Nanobody designs against the sakacin P immunity protein SpiA

Target, SpiA from Lactobacillaceae: MKWYSGGSERSEQAIITIKALLTDLQDASKGPALQTVLTTYQAELESKKASVPLILSRLNLAIANALQEDGLTLSAAQSEQVKAITALSNIRYGY

Starting nanobody, numbered sequentially along the chain: QVQLVESGGGLVQAGGSLRLSCAASGIISRIALMAWYRQDPGKQRALVARIFVTGLIFYDDSVKGRFTISRDNAKNTVHLQMNSLKPEDTAVYYCNADLYRSTDNYWGQGTQVTVSS

Modelled complex:
Amino acid sequence: MKWYSGGSERSEQAIITIKALLTDLQDASKGPALQTVLTTYQAELESKKASVPLILSRLNLAIANALQEDGLTLSAAQSEQVKAITALSNIRYGY
Amino acid sequence: QVQLVESGGGLVQAGGSLRLSCAASGIISRIALMAWYRQDPGKQRALVARIFVTGLIFYDDSVKGRFTISRDNAKNTVHLQMNSLKPEDTAVYYCNADLYRSTDNYWGQGTQVTVSS
């Protein structure tokens, strides 16, 4: 298997999934802590200053904490998209 | 700039089917996802289905097994096949698209779906 775009491809997929979730949350005016986490991590991924796997690992924890803080129950579609972001942090890079 | 035009809405009896289409035009090479939302009177829009250009697809639970989103790569068109329609599916359905490296997203004008009992 060829992994030549793993970091950039992973980052791009994470960014567009975050944007989709923000569209849902902002349109419904829900989840202020979650929106802050998503916006912050979108900016970090776009900056390209740090390891994408490290950013995604921190993002997954931050999402879990924000959901608890907001008292927010995600829809099935939203939950699956969060799971898709989590799956990106599990992709082995360079191996 | 991207323009989105929905079609395929209309009046149908419960148990029936409709196929919604959304044609994208303009600067479409940067489209990263397309989606269908619905809006009930007095409510905010809610996601029905989303398809990423990577092939990932997501559905709202209320439509799983009844609706299918698909993309026609050759025509830059997204479809929503709506089967086993129920009166609670009555809404205005909007097409939505997001682009790589853009802060804007784009919406169509909406198409009415009315399901009578």

Every structure and binding outcome described here was predicted by computation, and none was measured.

Mutant 1 changed binder isoleucine 28 to threonine, leucine 33 to alanine, threonine 54 to asparagine and asparagine 105 to aspartate. This was predicted to be highly detrimental relative to the reference, the best design so far and initially the starting nanobody. Thr54 and Asn105 had hydrogen-bonded to target Gln13 and Thr23, respectively. The mutant could not be placed reliably on the target, so the cause stayed unclear.

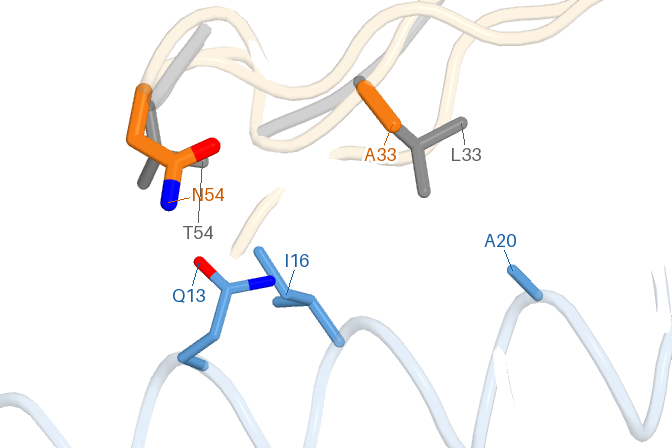
Binder edits to Asn54 and Ala33 overlaid on the reference pose, with old side chains gray, new ones orange and target Gln13, Ile16 and Ala20 blue. These views use one predicted model apiece and draw its polar contacts as dashes; some don't hold up in repeat predictions, and the text doesn't count them.

After leucine 33 to alanine and threonine 54 to isoleucine, mutant 2 showed a large loss in predicted affinity and no dependable binding position. Isoleucine could not supply threonine's hydroxyl to target Gln13, and alanine may have given up leucine's slight contact with target Ile16 and Ala20.

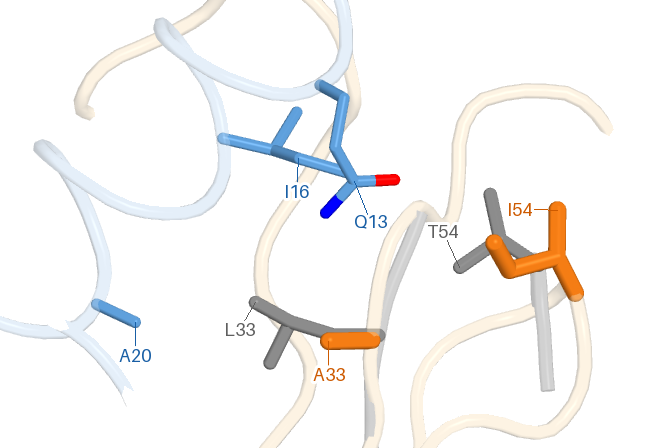
Binder Ile54 and Ala33 overlaid on the reference pose, near target Gln13, Ile16 and Ala20.

When mutant 3 introduced leucine 33 to arginine, arginine 50 to serine, tyrosine 100 to lysine and asparagine 105 to phenylalanine, modelled binding became far looser. Its placement was uncertain, but serine could not reproduce the salt bridge from binder Arg50 to target Asp24, one of several possible causes.

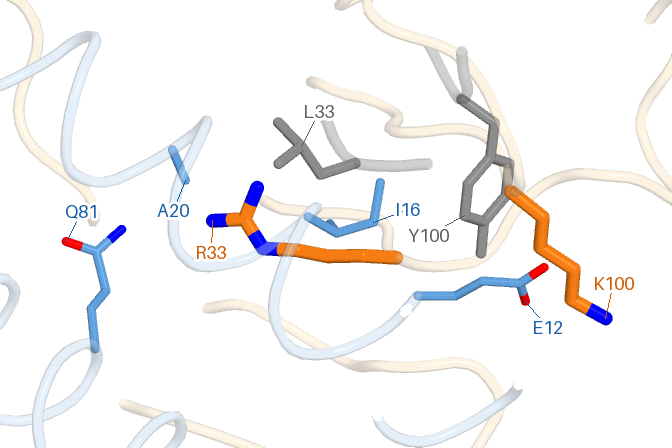
Binder Lys100 and Arg33 with target Glu12, Ile16, Ala20 and Gln81.

Arginine 50 to asparagine and tyrosine 59 to tryptophan were evaluated in mutant 4, and the prediction was strongly unfavorable. No convincing complex emerged. Arg50 had engaged target Ala20, Asp24 and Gln81, whereas Tyr59 only grazed target Ala77, making the arginine the likelier loss.

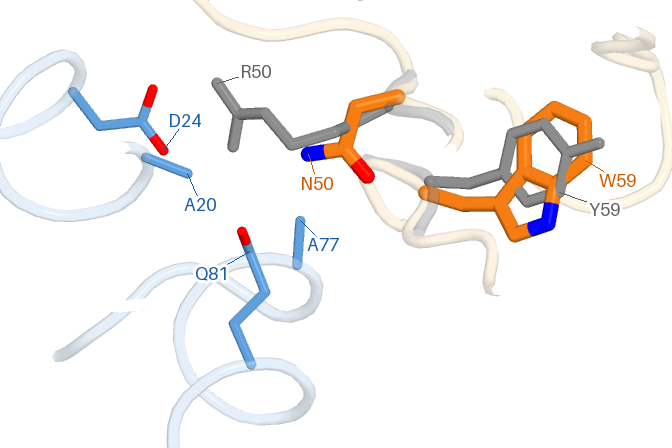
Binder Asn50 and Trp59 overlaid on the reference pose, near target Ala20, Asp24, Ala77 and Gln81.

With alanine 32 to leucine and tyrosine 100 to histidine in place, predicted binding fell steeply in mutant 5. Both original residues had rested against target Ile16. Leucine may have crowded that spot, or histidine covered it less well, but the geometry was too uncertain to tell.

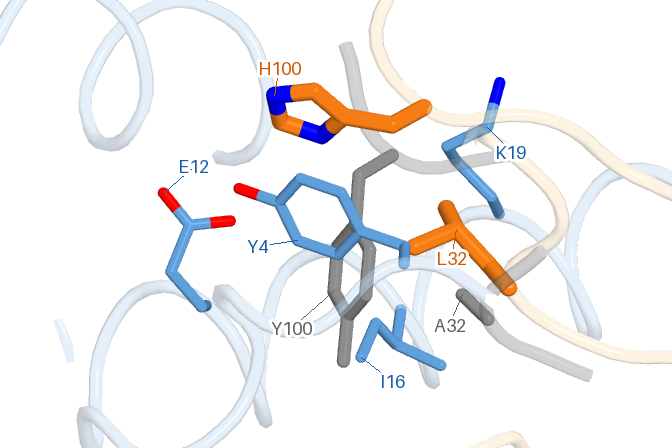
Binder His100 and Leu32 with target Tyr4, Glu12, Ile16 and Lys19.

In mutant 6, phenylalanine 58 to tryptophan and aspartate 98 to asparagine were predicted to be detrimental. The binder shifted, with Trp58 meeting target Ala77 instead of Glu80 and Gln81. Binder Arg50 lost its hydrogen bond to target Gln81, and binder Phe52 left target Thr17. New bonds from binder Asn98 and Arg30 to target Thr23 and Glu12 apparently did not compensate.

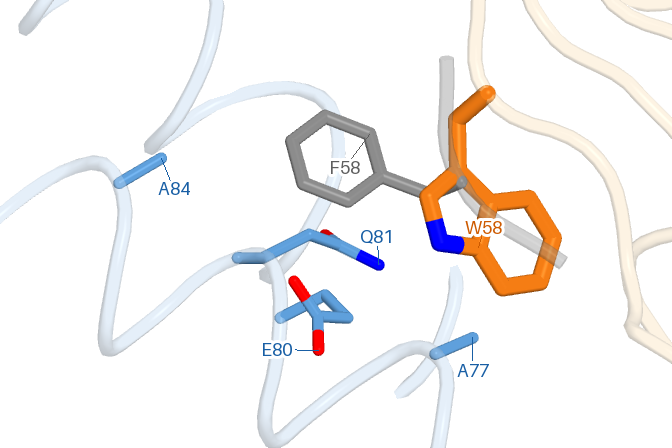
Binder Trp58 with target Ala77, Glu80, Gln81 and Ala84.

After arginine 50 to phenylalanine and tyrosine 100 to lysine, mutant 7 showed much lower computed affinity and could not be positioned with confidence. The edits removed a positive charge facing target Asp24 and added one near hydrophobic target Ile16, either of which could have hurt.

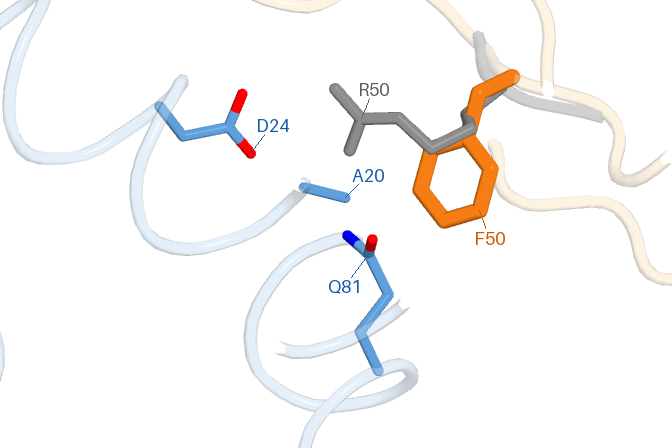
Binder Phe50 overlaid on the reference pose, near target Ala20, Asp24 and Gln81.

Introducing isoleucine 28 to valine and leucine 99 to methionine gave mutant 8 tighter predicted binding, and it became the reference. The edited sites did not explain this: Val28 had no persistent target contact, and Met99 only brushed target Lys19, where Leu99 had made a backbone hydrogen bond. Elsewhere, binder Phe52, Thr54 and Asp98 gained packing against target Ala20, Gln13 and Thr23, respectively, while binder Asn105 lost its hydrogen bond.

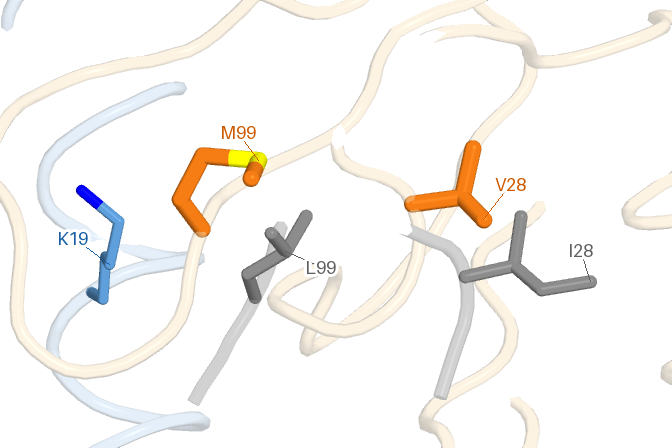
Binder Met99 and Val28 with target Lys19.

Mutant 9 combined arginine 50 to threonine, phenylalanine 52 to tryptophan, threonine 54 to methionine and tyrosine 59 to tryptophan, and the computed verdict was very unfavorable. No reliable arrangement was found. The set removed Arg50's charge and enlarged a ring already lying against target Ile16, Thr17 and Ala20, effects that could not be separated.

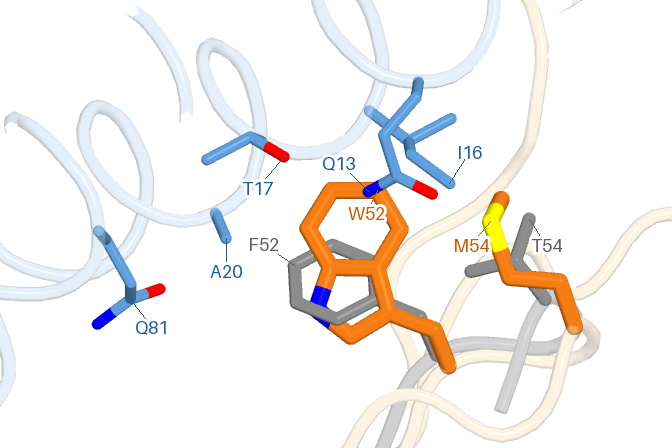
Binder Trp52 and Met54 overlaid on the reference pose, near target Gln13, Ile16, Thr17 and Ala20.

With threonine 54 to phenylalanine and asparagine 105 to arginine, predicted binding fell in mutant 10. Phe54 traded a hydrogen bond to target Gln13 for packing across Gln13 and Ile16, and Arg105 settled against target Thr23. Losses elsewhere, including the hydrogen bond from binder Tyr37 to target Asp24, may have outweighed the added contact.

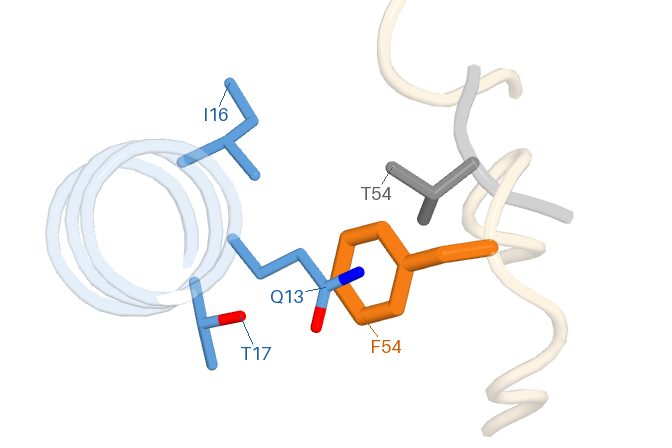
Binder Phe54 with target Gln13, Ile16 and Thr17.

Tyrosine 100 to lysine and asparagine 105 to arginine, in mutant 11, were expected to be severely detrimental. Lys100 made a backbone hydrogen bond to target Lys19 but lacked the ring's packing against target Glu12 and Ile16, plausibly the main cost. Arg105 formed a salt bridge with target Asp27, while binder Arg45 lost its own bridge to that residue.

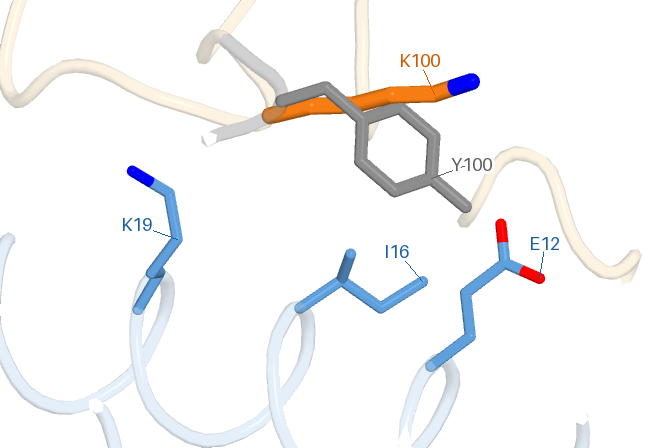
Binder Lys100 with target Glu12, Ile16 and Lys19.

After alanine 32 to aspartate, phenylalanine 52 to isoleucine, asparagine 96 to isoleucine and methionine 99 to leucine, mutant 12 showed a large drop in predicted affinity. Its binding mode was unresolved. Burying Asp32's charge against target Ile16 would probably have been costly, though the other edits may have contributed.

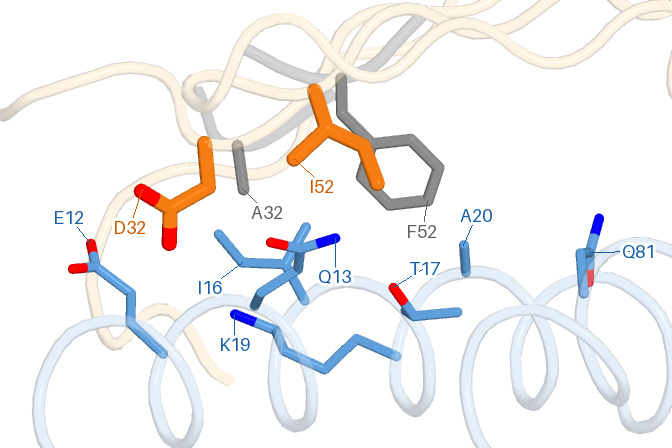
Binder Ile52 and Asp32 with target residues including Ile16, Thr17 and Ala20.

Introducing arginine 30 to serine, leucine 33 to alanine, threonine 54 to isoleucine and arginine 101 to phenylalanine left mutant 13 with far looser modelled binding and no trustworthy placement. Possible costs included Arg101's salt bridge to target Glu12, Thr54's hydrogen bond to target Gln13 and Leu33's contact with target Ala20.

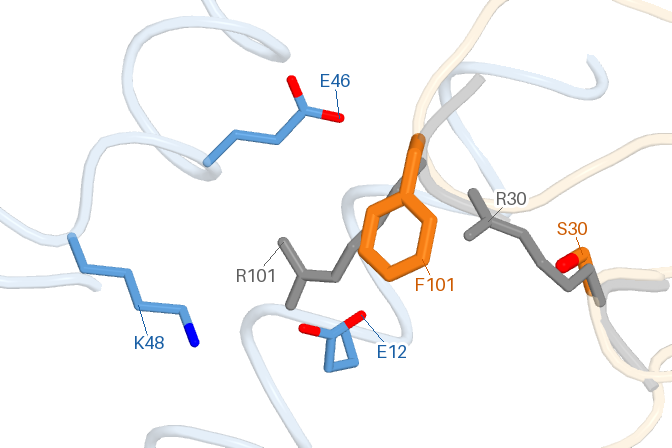
Binder Phe101 and Ser30 overlaid on the reference pose, near target Glu12, Glu46 and Lys48.

Alanine 32 to valine and aspartate 98 to phenylalanine were assessed in mutant 14, and the prediction was heavily unfavorable. Ala32 had sat against target Ile16, and Asp98 against target Lys19 and Thr23. Both replacements were bulkier, which suggested crowding, but the complex was too poorly defined to show it.

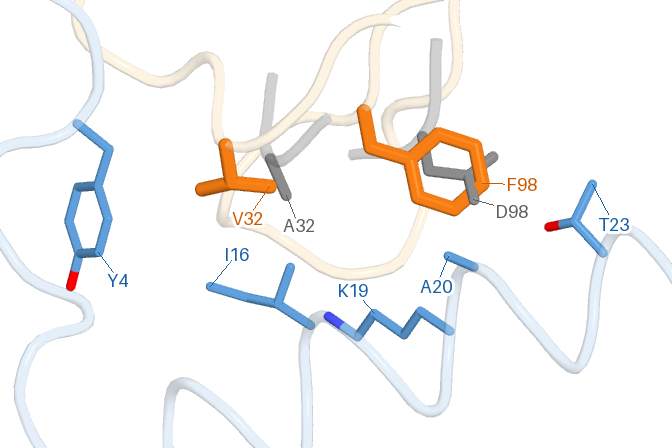
Binder Phe98 and Val32 with target residues including Ile16, Lys19 and Thr23.

With phenylalanine 52 to tryptophan, leucine 56 to phenylalanine, phenylalanine 58 to leucine and tyrosine 100 to histidine, computed binding fell sharply in mutant 15. Each original side chain had lain against the target's helices, around Gln13 and Ile16 or around Gln81. Reshaping them together left no credible fit and no identifiable culprit.

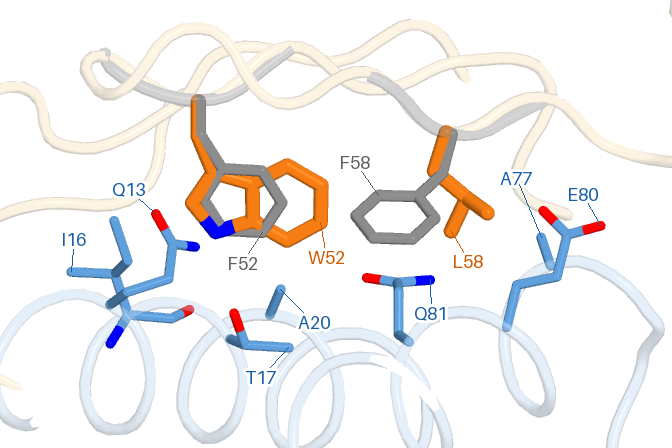
Binder Trp52 and Leu58 overlaid on the reference pose, near target Ile16, Thr17, Glu80 and Gln81.

In mutant 16, phenylalanine 52 to leucine and threonine 54 to phenylalanine were predicted to be beneficial, and this became the reference. Leu52 kept contact with target Ile16 and Thr17, while Phe54 covered target Gly7, Gln13 and Ile16. Binder Ser29 and Ile31 gained backbone-to-backbone hydrogen bonds with target Tyr4, and Ile31 met target Trp3, although binder Arg50 lost its salt bridge. Since Phe54 had also appeared in mutant 10, its value seemed to depend on context, perhaps on a smaller neighbor at 52.

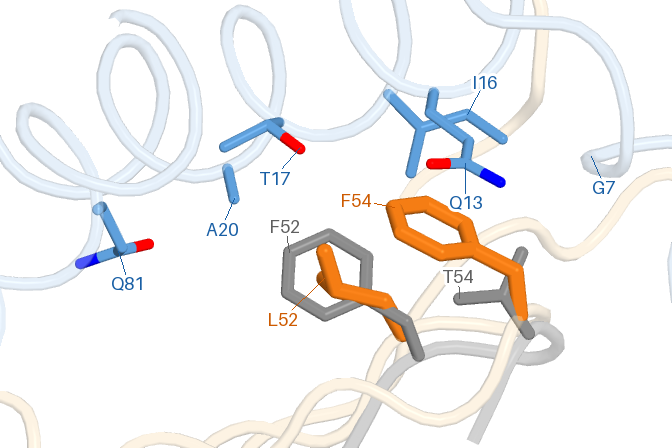
Binder Leu52 and Phe54 with target residues including Gly7, Gln13, Ile16 and Thr17.

After arginine 101 to tyrosine and serine 102 to threonine, mutant 17 showed a large loss in predicted affinity. Arg101 had leaned on target Glu46, and Ser102 had made a backbone hydrogen bond to target Lys19. The mutant had no settled position, and these contacts did not explain so large a loss.

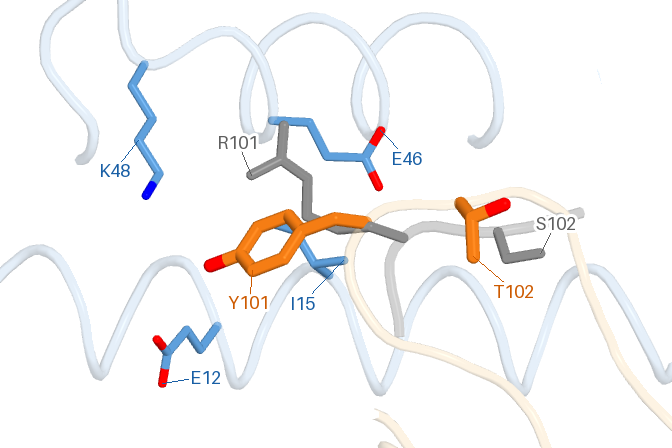
Binder Tyr101 and Thr102 with target Glu12, Ile15, Glu46 and Lys48.

When mutant 18 introduced aspartate 98 to leucine, arginine 101 to tyrosine, serine 102 to threonine and asparagine 105 to arginine, modelled binding tightened, making it the reference. Leu98 lay against target Lys19 and Thr23, Tyr101 reached target Tyr4, and Thr102 kept the backbone bond. Arg105 replaced binder Arg45 as the partner of target Asp27, and binder Arg50 regained its bridge to target Asp24. Comparison with mutant 17 suggested that Leu98, Arg105 or both made the other two edits workable.

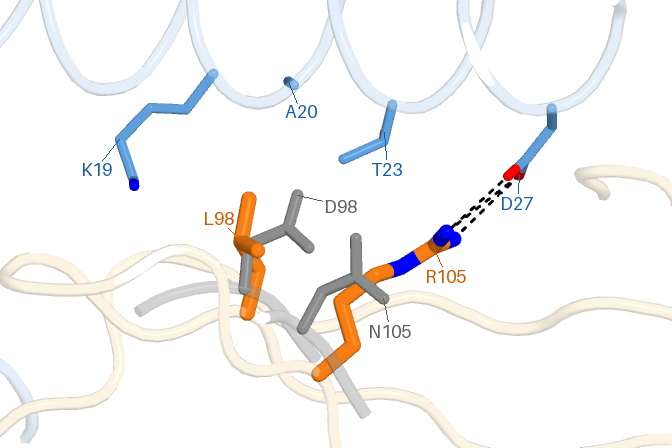
Binder Leu98 and Arg105 with target Lys19, Ala20, Thr23 and Asp27.

Mutant 18, which also carried the edits of mutants 8 and 16, was the best design overall. It was predicted to bind far better than the starting nanobody, with a confidently modelled interface.

Final sequence: QVQLVESGGGLVQAGGSLRLSCAASGIVSRIALMAWYRQDPGKQRALVARILVFGLIFYDDSVKGRFTISRDNAKNTVHLQMNSLKPEDTAVYYCNALMYYTTDRYWGQGTQVTVSS

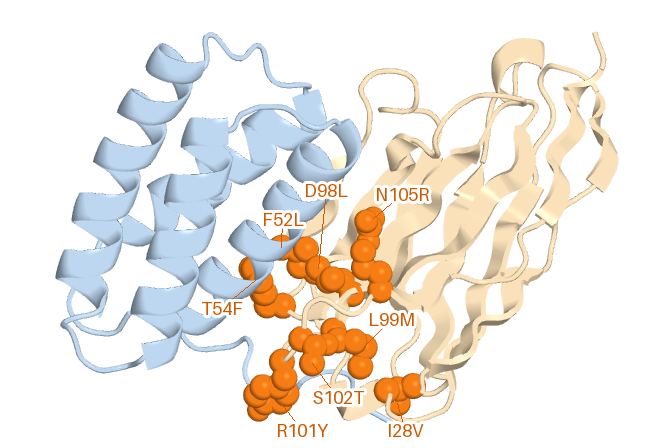
The whole final complex, with the target pale blue, the binder pale orange and side chains that differ from the start as orange spheres.

Overall, the predictions favored hydrophobic cover over target Ile16 and its helical neighbors, supplied by the binder's small Ala32, aliphatic Leu33 and Leu52, and aromatic Phe54 and Tyr100. Binder Phe58 suited target Glu80, Gln81 and Ala84, while binder Arg50 and Arg105 complemented the acidic target Asp24 and Asp27. Target Lys19 was held by binder Leu98 and by backbone hydrogen bonds from positions 99, 100 and 102. At the target's N-terminal loop, Trp3 and Tyr4 were met by backbone pairing from binder Ser29 and Ile31 and by hydrophobic side chains including binder Ile31 and Tyr101.

The predictions disfavored every mutant that replaced binder Arg50, Tyr100, Leu33 or Phe58, added bulk or charge at 32, or put tryptophan at 52 or 59. Because edits always came in groups, these were preferences among combinations, and Phe54, Tyr101, Thr102 and Arg105 each appeared in both predicted gains and predicted losses.